# Mutating a minibinder against a Phyllobacteriaceae prohead serine protease

A tryptophan in a loop was the most distinctive residue of this site on the Phyllobacteriaceae prohead serine protease. Both the second and third helices of the 64-residue starting minibinder rested against it.

Target sequence: MASKPETARPTKMSDGNRDLPIETRAAAITSVNAETRTIEVTWTTGAAGDRFDWMSGQRYVEELVVSDKAVRLGRLNSGAPVLDSHDRHSGIQGMLAVVERAWIEKGEGRATIRFPKEGVDEKSDAAFRKATDLGPDGRPFLRSLSVGYRRLKIEVDKSKDPQVWRVVDWEPFEISFVTVPFDVGAQVRSDKAETFRCEFRALPGQNEARRIRMRMRALETAR

Starting binder: DAIEELESAAPYLDPDEVFEAIQYLKMLFGSDLDEEERERRLDRFMDNLEEVLREKKRERRRRR

The predicted pose of the binder on its target:
């Protein structure tokens, strides 16, 4: 006995899950304190970022919602590592500093990172000296930082071109000083990608607007 | 070879573009995809990489 097919309009909402890898964004040093061996950073301003989805071959704009509700700060505030170039494979040898505290302030993600006492770790000392060696313009020698995060929920606005991925639930978990990678093959083969289930859903109201347009078009062409 | 193509392209890409591409290649090589499907996605990756590089070239020309 064959079941009767559902022949009304498709009712499937485009609620989907995708396994997404970790993502990164540029961060900035905002102050240094040589006495406490700390650096303050802004790890996100929420500024929109142009992205490329390698799976679909489509560009999108990523918008990070920066609020206490959208950002899971627990990992940063539980001693998150400060790394060299997102290297999570070297264990404690890859840790240059620690996130001492992270918070949201006026729509921006802020953090204080703390380096070990001088003499404890040569690599950490080198990074700190480079990050606090200010040039004539007030900029440090080592100033390229990046935050690593996972995305847990995305609202997609397909009415825009390129479409907008509004990240409404996400978790930063490390901050890095970054350089350009020069051994891509070694990096690709070093470990499997860490991926995290991310919920995708249409931006509220988009399906209703499309239904209205389809209704109006049907009325215009009715005979 | 997708890895060789990305390595050649990396100096012309933003660091997070290189990072994203590396993560995607890791996903493909570590996936349960059959060989035929993986090869199709790697070919598409290389086509997309070419398009991304062409866009970077056009952007530099418009600024200068």
């Amino acid at each position: 006995m064959a079941s009767k097919p559902e022949t009304a309009r498709p009712t499937k909402m485009s609620d989907g899950n995708r396994d997404l890898p970790i993502e990164t964004r540029a961060a900035a040093i905002t102050s240094v304190n040589a006495e406490t061996r700390t650096i303050e950073v802004t790890w996100t301003t929420g500024a929109a970022g142009d992205r490329f989805d390698w799976m679909s071959g489509q560009r999108y704009v990523e918008e990070l919602v920066v609020s206490d509700k959208a950002v899971r700060l627990g990992r940063l505030n539980s001693g998150a590592p400060v790394l060299d170039s997102h290297d999570r494979h070297s264990g404690i040898q890859g840790m240059l500093a620690v996130v001492e505290r992270a918070w949201i302030e006026k729509g921006e993600g802020r953090a204080t990172i703390r380096f070990p006492k001088e003499g404890v770790d040569e690599k950490s000392d080198a990074a700190f000296r480079k990050a606090t060696d200010l040039g004539p313009d007030g900029r440090p020698f080592l100033r390229s930082l990046s935050v690593g995060y996972r995305r847990l929920k995305i609202e997609v606005d397909k009415s825009k071109d390129p479409q907008v991925w509004r990240v409404v639930d996400w978790e930063p978990f490390e901050i890095s000083f970054v350089t350009v990678p020069f051994d891509v093959g070694a990096q690709v083969r070093s470990d499997k990608a860490e991926t995290f289930r991310c919920e995708f859903r249409a931006l509220p109201g988009q399906n209703e607007a499309r239904r209205i347009r389809m209704r109006m078009r049907a009325l215009e062409t009715a005979r | 070879d997708a890895i060789e193509e990305l390595e050649s392209a990396a100096p012309y890409l933003d660091p997070d573009e290189v990072f994203e591409a590396i993560q995607y290649l890791k996903m493909l090589f570590g996936s349960d995809l059959d060989e035929e499907e993986r090869e199709r996605r790697l070919d598409r990756f290389m086509d997309n990489l070419e398009e991304v590089l062409r866009e970077k070239k056009r952007e530099r020309r418009r600024r200068r």

All structures here were predicted, and the binding outcomes were computed from those structures rather than measured.

Besides that tryptophan, Trp54, the site included the nearby Phe52 and Arg59, a stretch from Pro21 to Thr24, and a helical segment bearing Val184 and Val188. Each design was made from the best design so far and compared with it.

## Design 1: N48D

Binder Asn48, in helix 3, lay against target Phe52 and Trp54. Compared with the starting design, the binder carrying N48D showed a predicted gain in affinity.

Asp48 kept both aromatic neighbours and formed a salt bridge with target Arg9, although binder Glu55 lost its bridge to target Arg59. Adding negative charge near arginines, with little change in shape, may have helped. The Arg9 bridge did not persist in later models, so it was an uncertain explanation. N48D was carried forward.

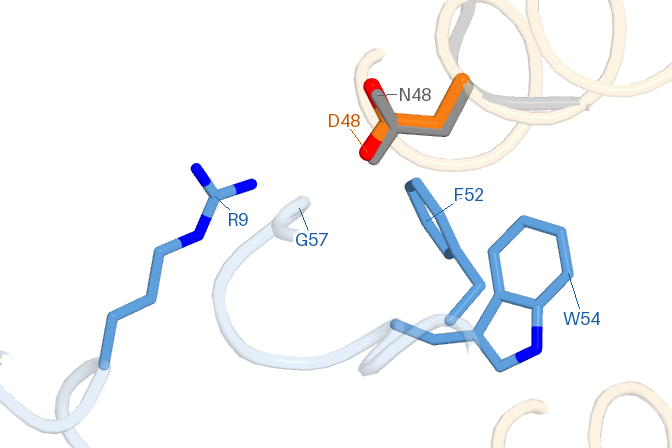
N48D beside target Arg9, Phe52 and Trp54, with the old side chain gray, the new one orange and target residues blue. Only one of the repeated predictions is pictured each time, with dashes for its possible hydrogen bonds; the text counts only contacts that most of the models share.

## Design 2: D34S/E51Y

Binder Asp34, in a loop, had no steady target contact, and Glu51 in helix 3 only grazed target Arg59. The computed effect of D34S/E51Y on binding was positive.

Ser34 also made no steady contact, whereas Tyr51 packed against target Phe52 and Arg59 and hydrogen-bonded to the arginine. An aromatic ring with a hydroxyl suits such neighbours, making tyrosine the likelier contributor, but neither mutation was tested alone. Both were kept.

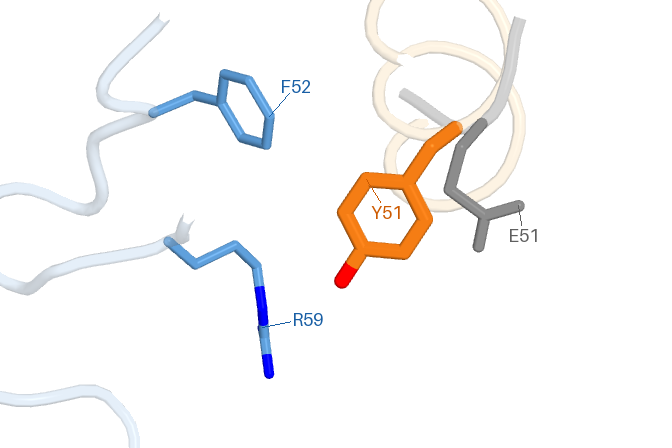
E51Y with target Phe52 and Arg59.

## Design 3: D48R

Binder Asp48 sat against target Phe52 and Trp54. D48R made predicted binding much weaker.

Arg48 still touched both rings and reached target Gly57, but binder Tyr51 no longer packed against target Arg59. A long, positive side chain probably fitted poorly near the target's arginines, where neutral asparagine and negative aspartate had both fared better. Asp48 stayed.

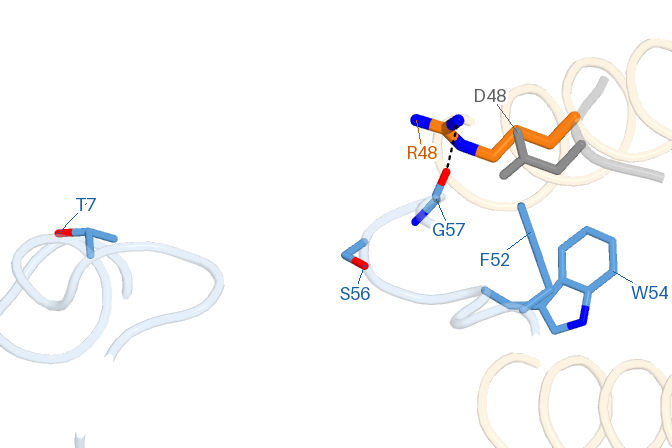
D48R with target Phe52, Trp54 and Gly57.

## Design 4: F19H

Binder Phe19, in helix 2, packed against target Ile22, Thr24 and His86. F19H greatly weakened modelled binding to the target.

His19 retained only Thr24. Binder Glu20 also lost its packing with target Glu23, as did binder Met27 with target Pro21. The smaller, more polar ring seemed a poor substitute for a hydrophobic side chain here, and it was not adopted.

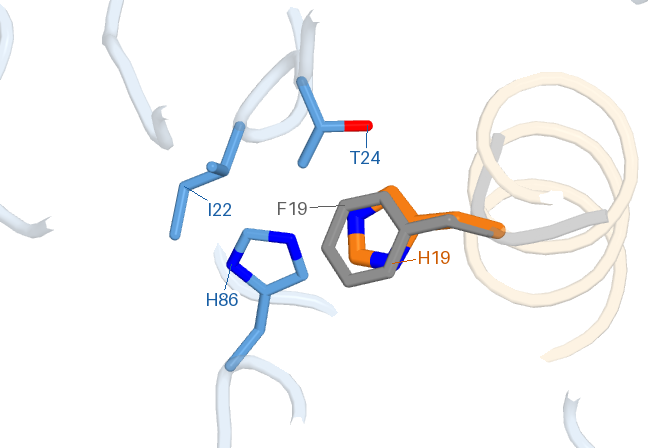
F19H with target Ile22, Thr24 and His86.

## Design 5: F19L/L25M

This design changed binder Phe19, which touched target Ile22, Thr24 and His86, together with Leu25, which rested on target Val188. The predictions indicated that F19L/L25M probably impaired binding severely.

The binder shifted on the target. Leu19 met target His86 and Pro181, while Met25 remained on Val188. Binder Pro15 and Ile22 found new contacts, but binder Ile3 left target Val184 and binder Lys26 lost a salt bridge to target Asp191. The shifted arrangement may have fitted less well, though neither mutation could be blamed individually. Both were dropped.

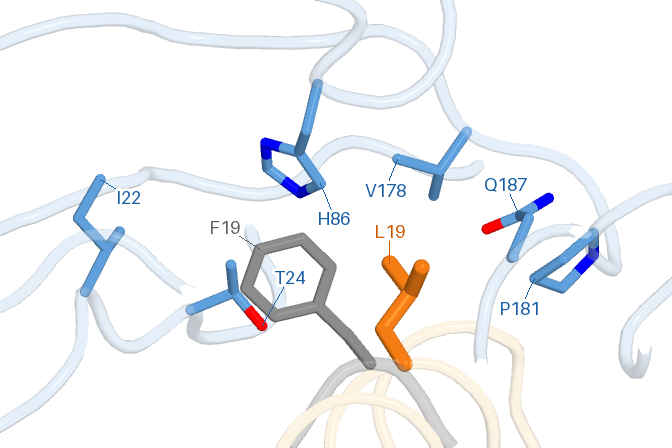
F19L with target Ile22, Thr24, His86 and Pro181.

## Design 6: E20S

Binder Glu20, in helix 2, formed a salt bridge with target Arg51 but also pressed against the like-charged target Glu23. The E20S binder was predicted to be tighter than the best design so far.

Ser20 gave up those contacts and hydrogen-bonded to target Trp54. Relief from charge repulsion, together with the new bond, plausibly outweighed the lost salt bridge. E20S joined N48D, D34S and E51Y in the best design so far.

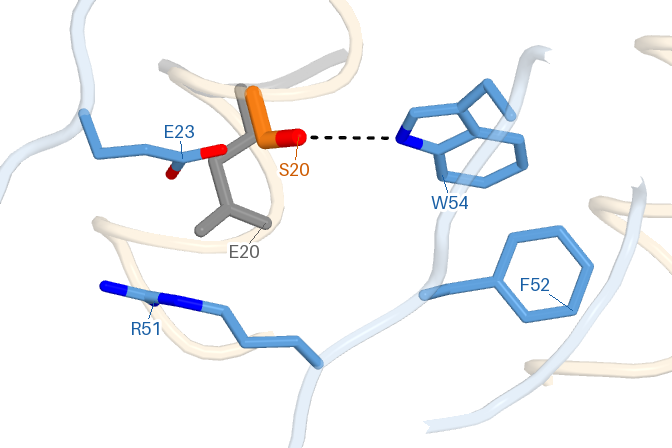
E20S with target Glu23, Arg51 and Trp54.

## Design 7: D1S/G30Y

Binder Asp1 had no steady target contact, and Gly30 in helix 2 just brushed target Lys192. Relative to the best design so far, the binder carrying D1S/G30Y showed essentially no change in predicted affinity.

Ser1 likewise lacked a steady partner. Tyr30 packed against target Asp191 and Lys192 and hydrogen-bonded to the backbone of Arg189. Such polar contacts may merely have replaced interactions with water. Neither mutation was kept.

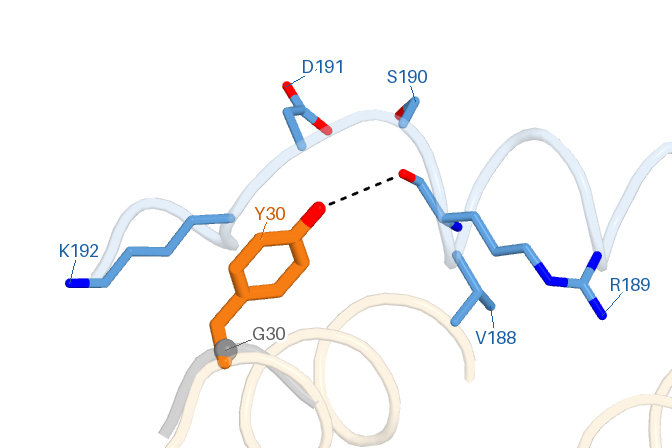
G30Y with target Arg189, Asp191 and Lys192.

## Design 8: M27I/G30Y

In helix 2, binder Met27 lay on target Pro21 and Thr195, while Gly30 hardly reached target Lys192. The modelled effect of M27I/G30Y on binding was neutral.

Ile27 held the same partners as methionine, consistent with one hydrophobic side chain standing in for another. Tyr30 again engaged target Arg189, Asp191 and Lys192. The pair was not carried forward.

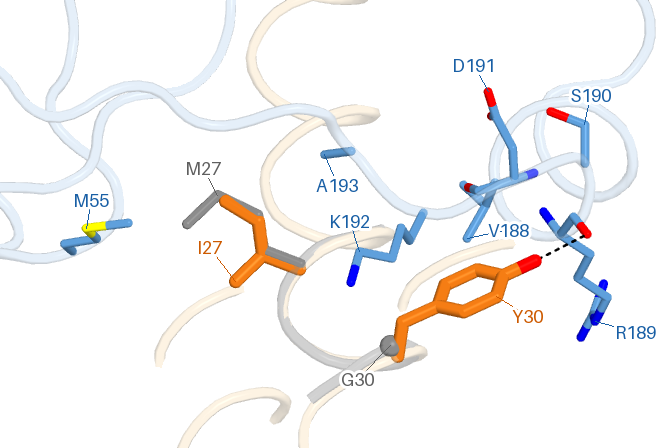
M27I/G30Y with target Met55, Arg189, Asp191, Lys192 and Ala193.

## Design 9: G30Y

Binder Gly30, with its glancing contact to target Lys192, was next mutated alone. G30Y made predicted binding no different.

The hydrogen bond to the target Arg189 backbone and the packing on Asp191 and Lys192 reappeared. This made it unlikely that the accompanying mutations had masked a benefit from tyrosine. Gly30 was retained.

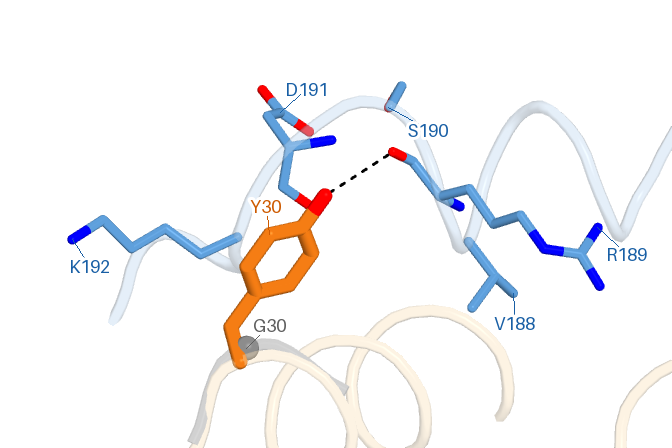
G30Y with target Arg189, Asp191 and Lys192.

## Design 10: M27I

Binder Met27, resting on target Pro21 and Thr195, was also changed by itself. M27I left computed binding to the target about the same.

Ile27 preserved both contacts and added target Ala193. This patch apparently accepted a branched hydrophobic side chain as readily as a flexible one. Met27 stayed.

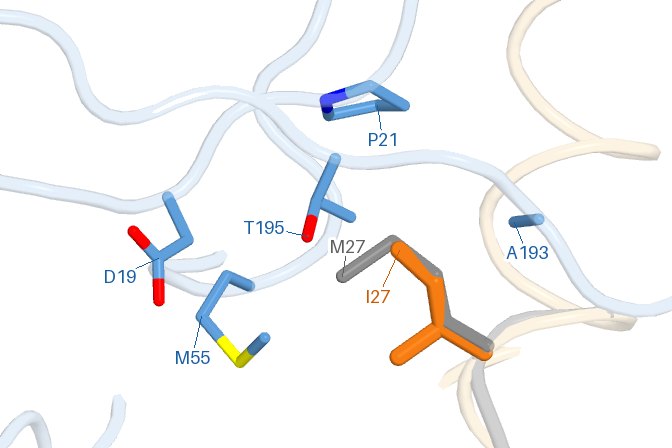
M27I with target Pro21, Ala193 and Thr195.

## Design 11: F19I

In the best design so far, binder Phe19 touched target Ile22, Glu23, Thr24 and His86. According to the predictions, F19I probably made no difference to binding.

Ile19 kept Thr24 and His86 and traded the others for target Phe182. Binder Gln23 picked up target Ile22, while binder Ile3 lost target Val184. The redistributed packing may have balanced out, suggesting that position 19 did not require an aromatic ring. F19I was not kept.

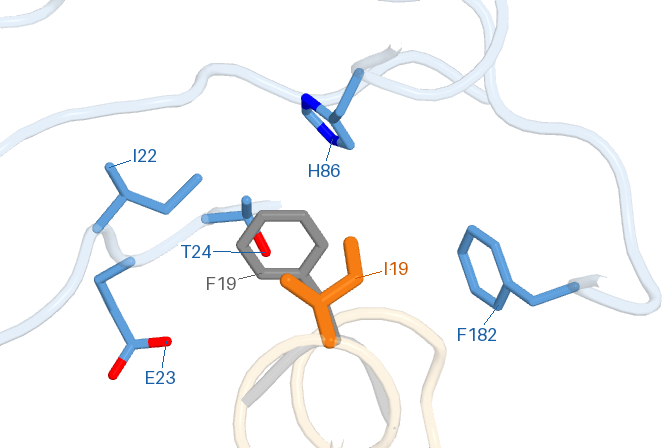
F19I with target Thr24, His86 and Phe182.

## Design 12: A21R

Binder Ala21, in helix 2, sat directly against target Trp54. The A21R binder was expected to be far looser than the best design so far.

Arg21 lost the tryptophan contact and came close to the like-charged target Arg59. The binder moved, breaking the hydrogen bonds from its Ser20 to target Trp54 and from its Asp16 to target Thr24. Binder Ser20 and Tyr24 found other partners, apparently without making up the loss. Both bulk and positive charge were likely culprits, and Ala21 was retained.

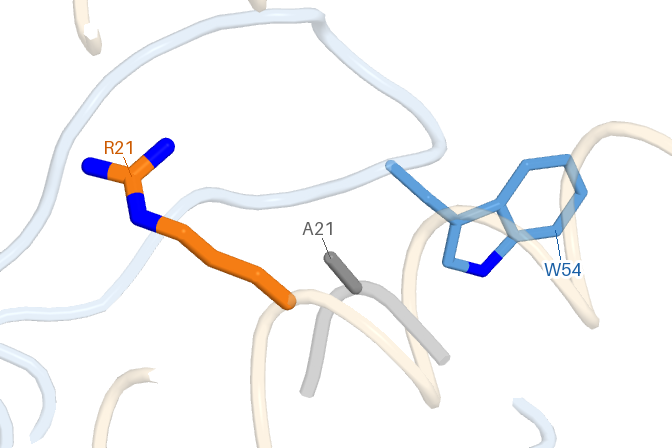
A21R with target Trp54.

## Design 13: F19M

Binder Phe19, packed against target Ile22, Glu23, Thr24 and His86, was replaced with methionine. Compared with the best design so far, the binder carrying F19M showed no appreciable change in computed affinity.

Met19 touched target His86 and Phe182. Binder Pro15 gained target Val180 and Phe182, and binder Gln23 gained target Ile22, while binder Ile3 lost target Val184. As with isoleucine, alternative hydrophobic packing seemed to compensate. That left the contacts unable to explain why F19L/L25M, made on an earlier background, had fared so poorly. Phe19 stayed.

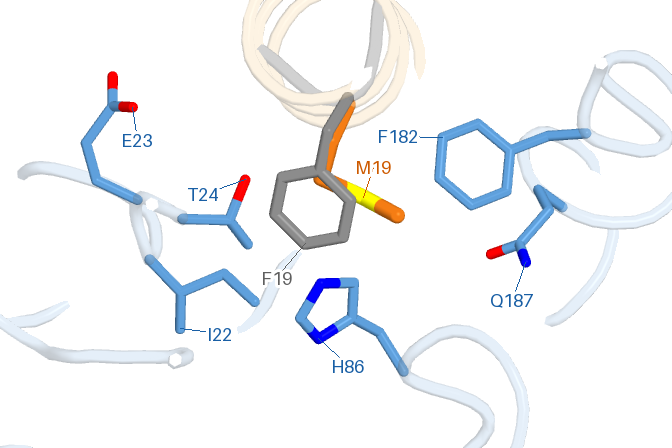
F19M with target Thr24, His86 and Phe182.

## Design 14: G30Y/L53A

Binder Gly30 only skimmed target Lys192, and Leu53 in helix 3 had no steady target contact. The predicted effect of G30Y/L53A on binding was neutral.

Tyr30 repeated its contacts with target Arg189, Asp191 and Lys192, and Ala53 remained off the interface. Since G30Y alone had also been neutral, shortening Leu53 appeared to matter little to the modelled interaction. Neither mutation was adopted.

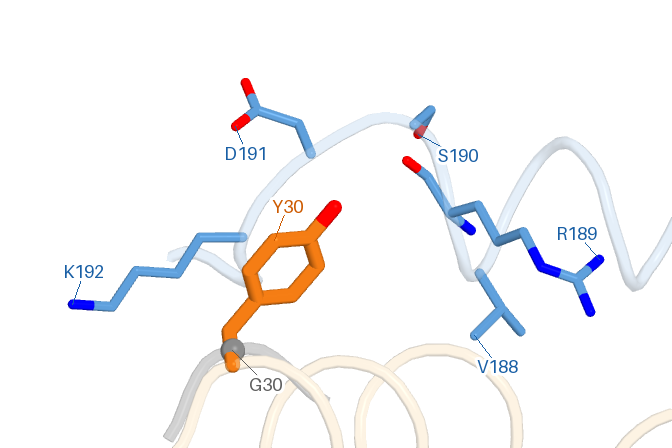
G30Y with target Arg189, Asp191 and Lys192.

## Design 15: Y51W

Binder Tyr51 packed against target Phe52 and Arg59. Y51W made modelled binding neither stronger nor weaker.

Trp51 kept both partners and reached target Pro5, while binder Ile3 lost target Val184 and binder Val52 lost target Trp54. Either ring seemed able to cover the phenylalanine and arginine, with no net reward for extra size. Tyr51 was kept.

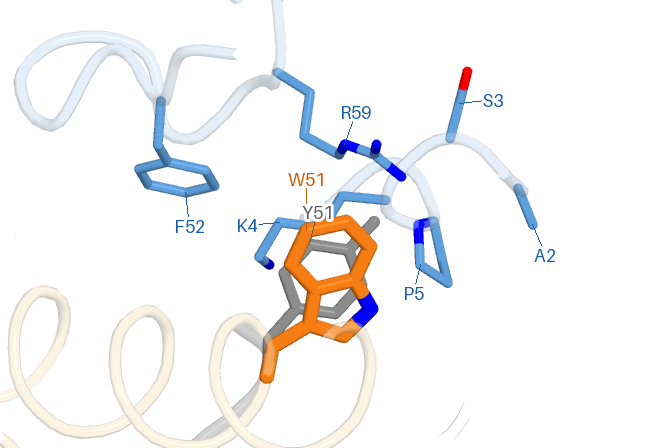
Y51W with target Pro5, Phe52 and Arg59.

## The best design overall

Design 6, carrying E20S/D34S/N48D/E51Y, was the best overall. Its predicted binding was far stronger than that of the starting design, and its interface was modelled with confidence.

Final binder: DAIEELESAAPYLDPDEVFSAIQYLKMLFGSDLSEEERERRLDRFMDDLEYVLREKKRERRRRR

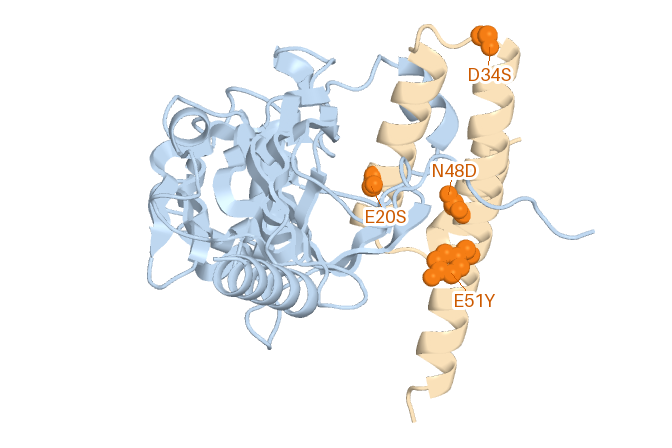
The whole final complex, with the target pale blue, the binder pale orange and side chains that differ from the start shown as orange spheres.

## What this target wants from a binder

The predictions favored a close fit around target Trp54 and Phe52. This meant a small alanine at binder position 21, a hydrogen-bonding serine at 20, aspartate at 48 and an aromatic residue at 51 reaching target Arg59. Binder Tyr24, Phe45, Leu49 and Val52 completed this patch, though they were never varied.

Elsewhere, the models favored a hydrophobic side chain at binder position 19, beside target His86, where phenylalanine, isoleucine and methionine performed alike. Methionine or isoleucine suited position 27, against target Pro21 and Thr195. Binder Ile3, Leu6, Ile22, Leu25 and Phe29 covered the target's Val184 and Val188 patch, although their individual importance was not isolated. Tyrosine at binder position 30 added contacts without a predicted benefit.

The predictions argued against arginine at binder positions 21 and 48, histidine at 19, the F19L/L25M combination, and glutamate at 20, where it crowded target Glu23.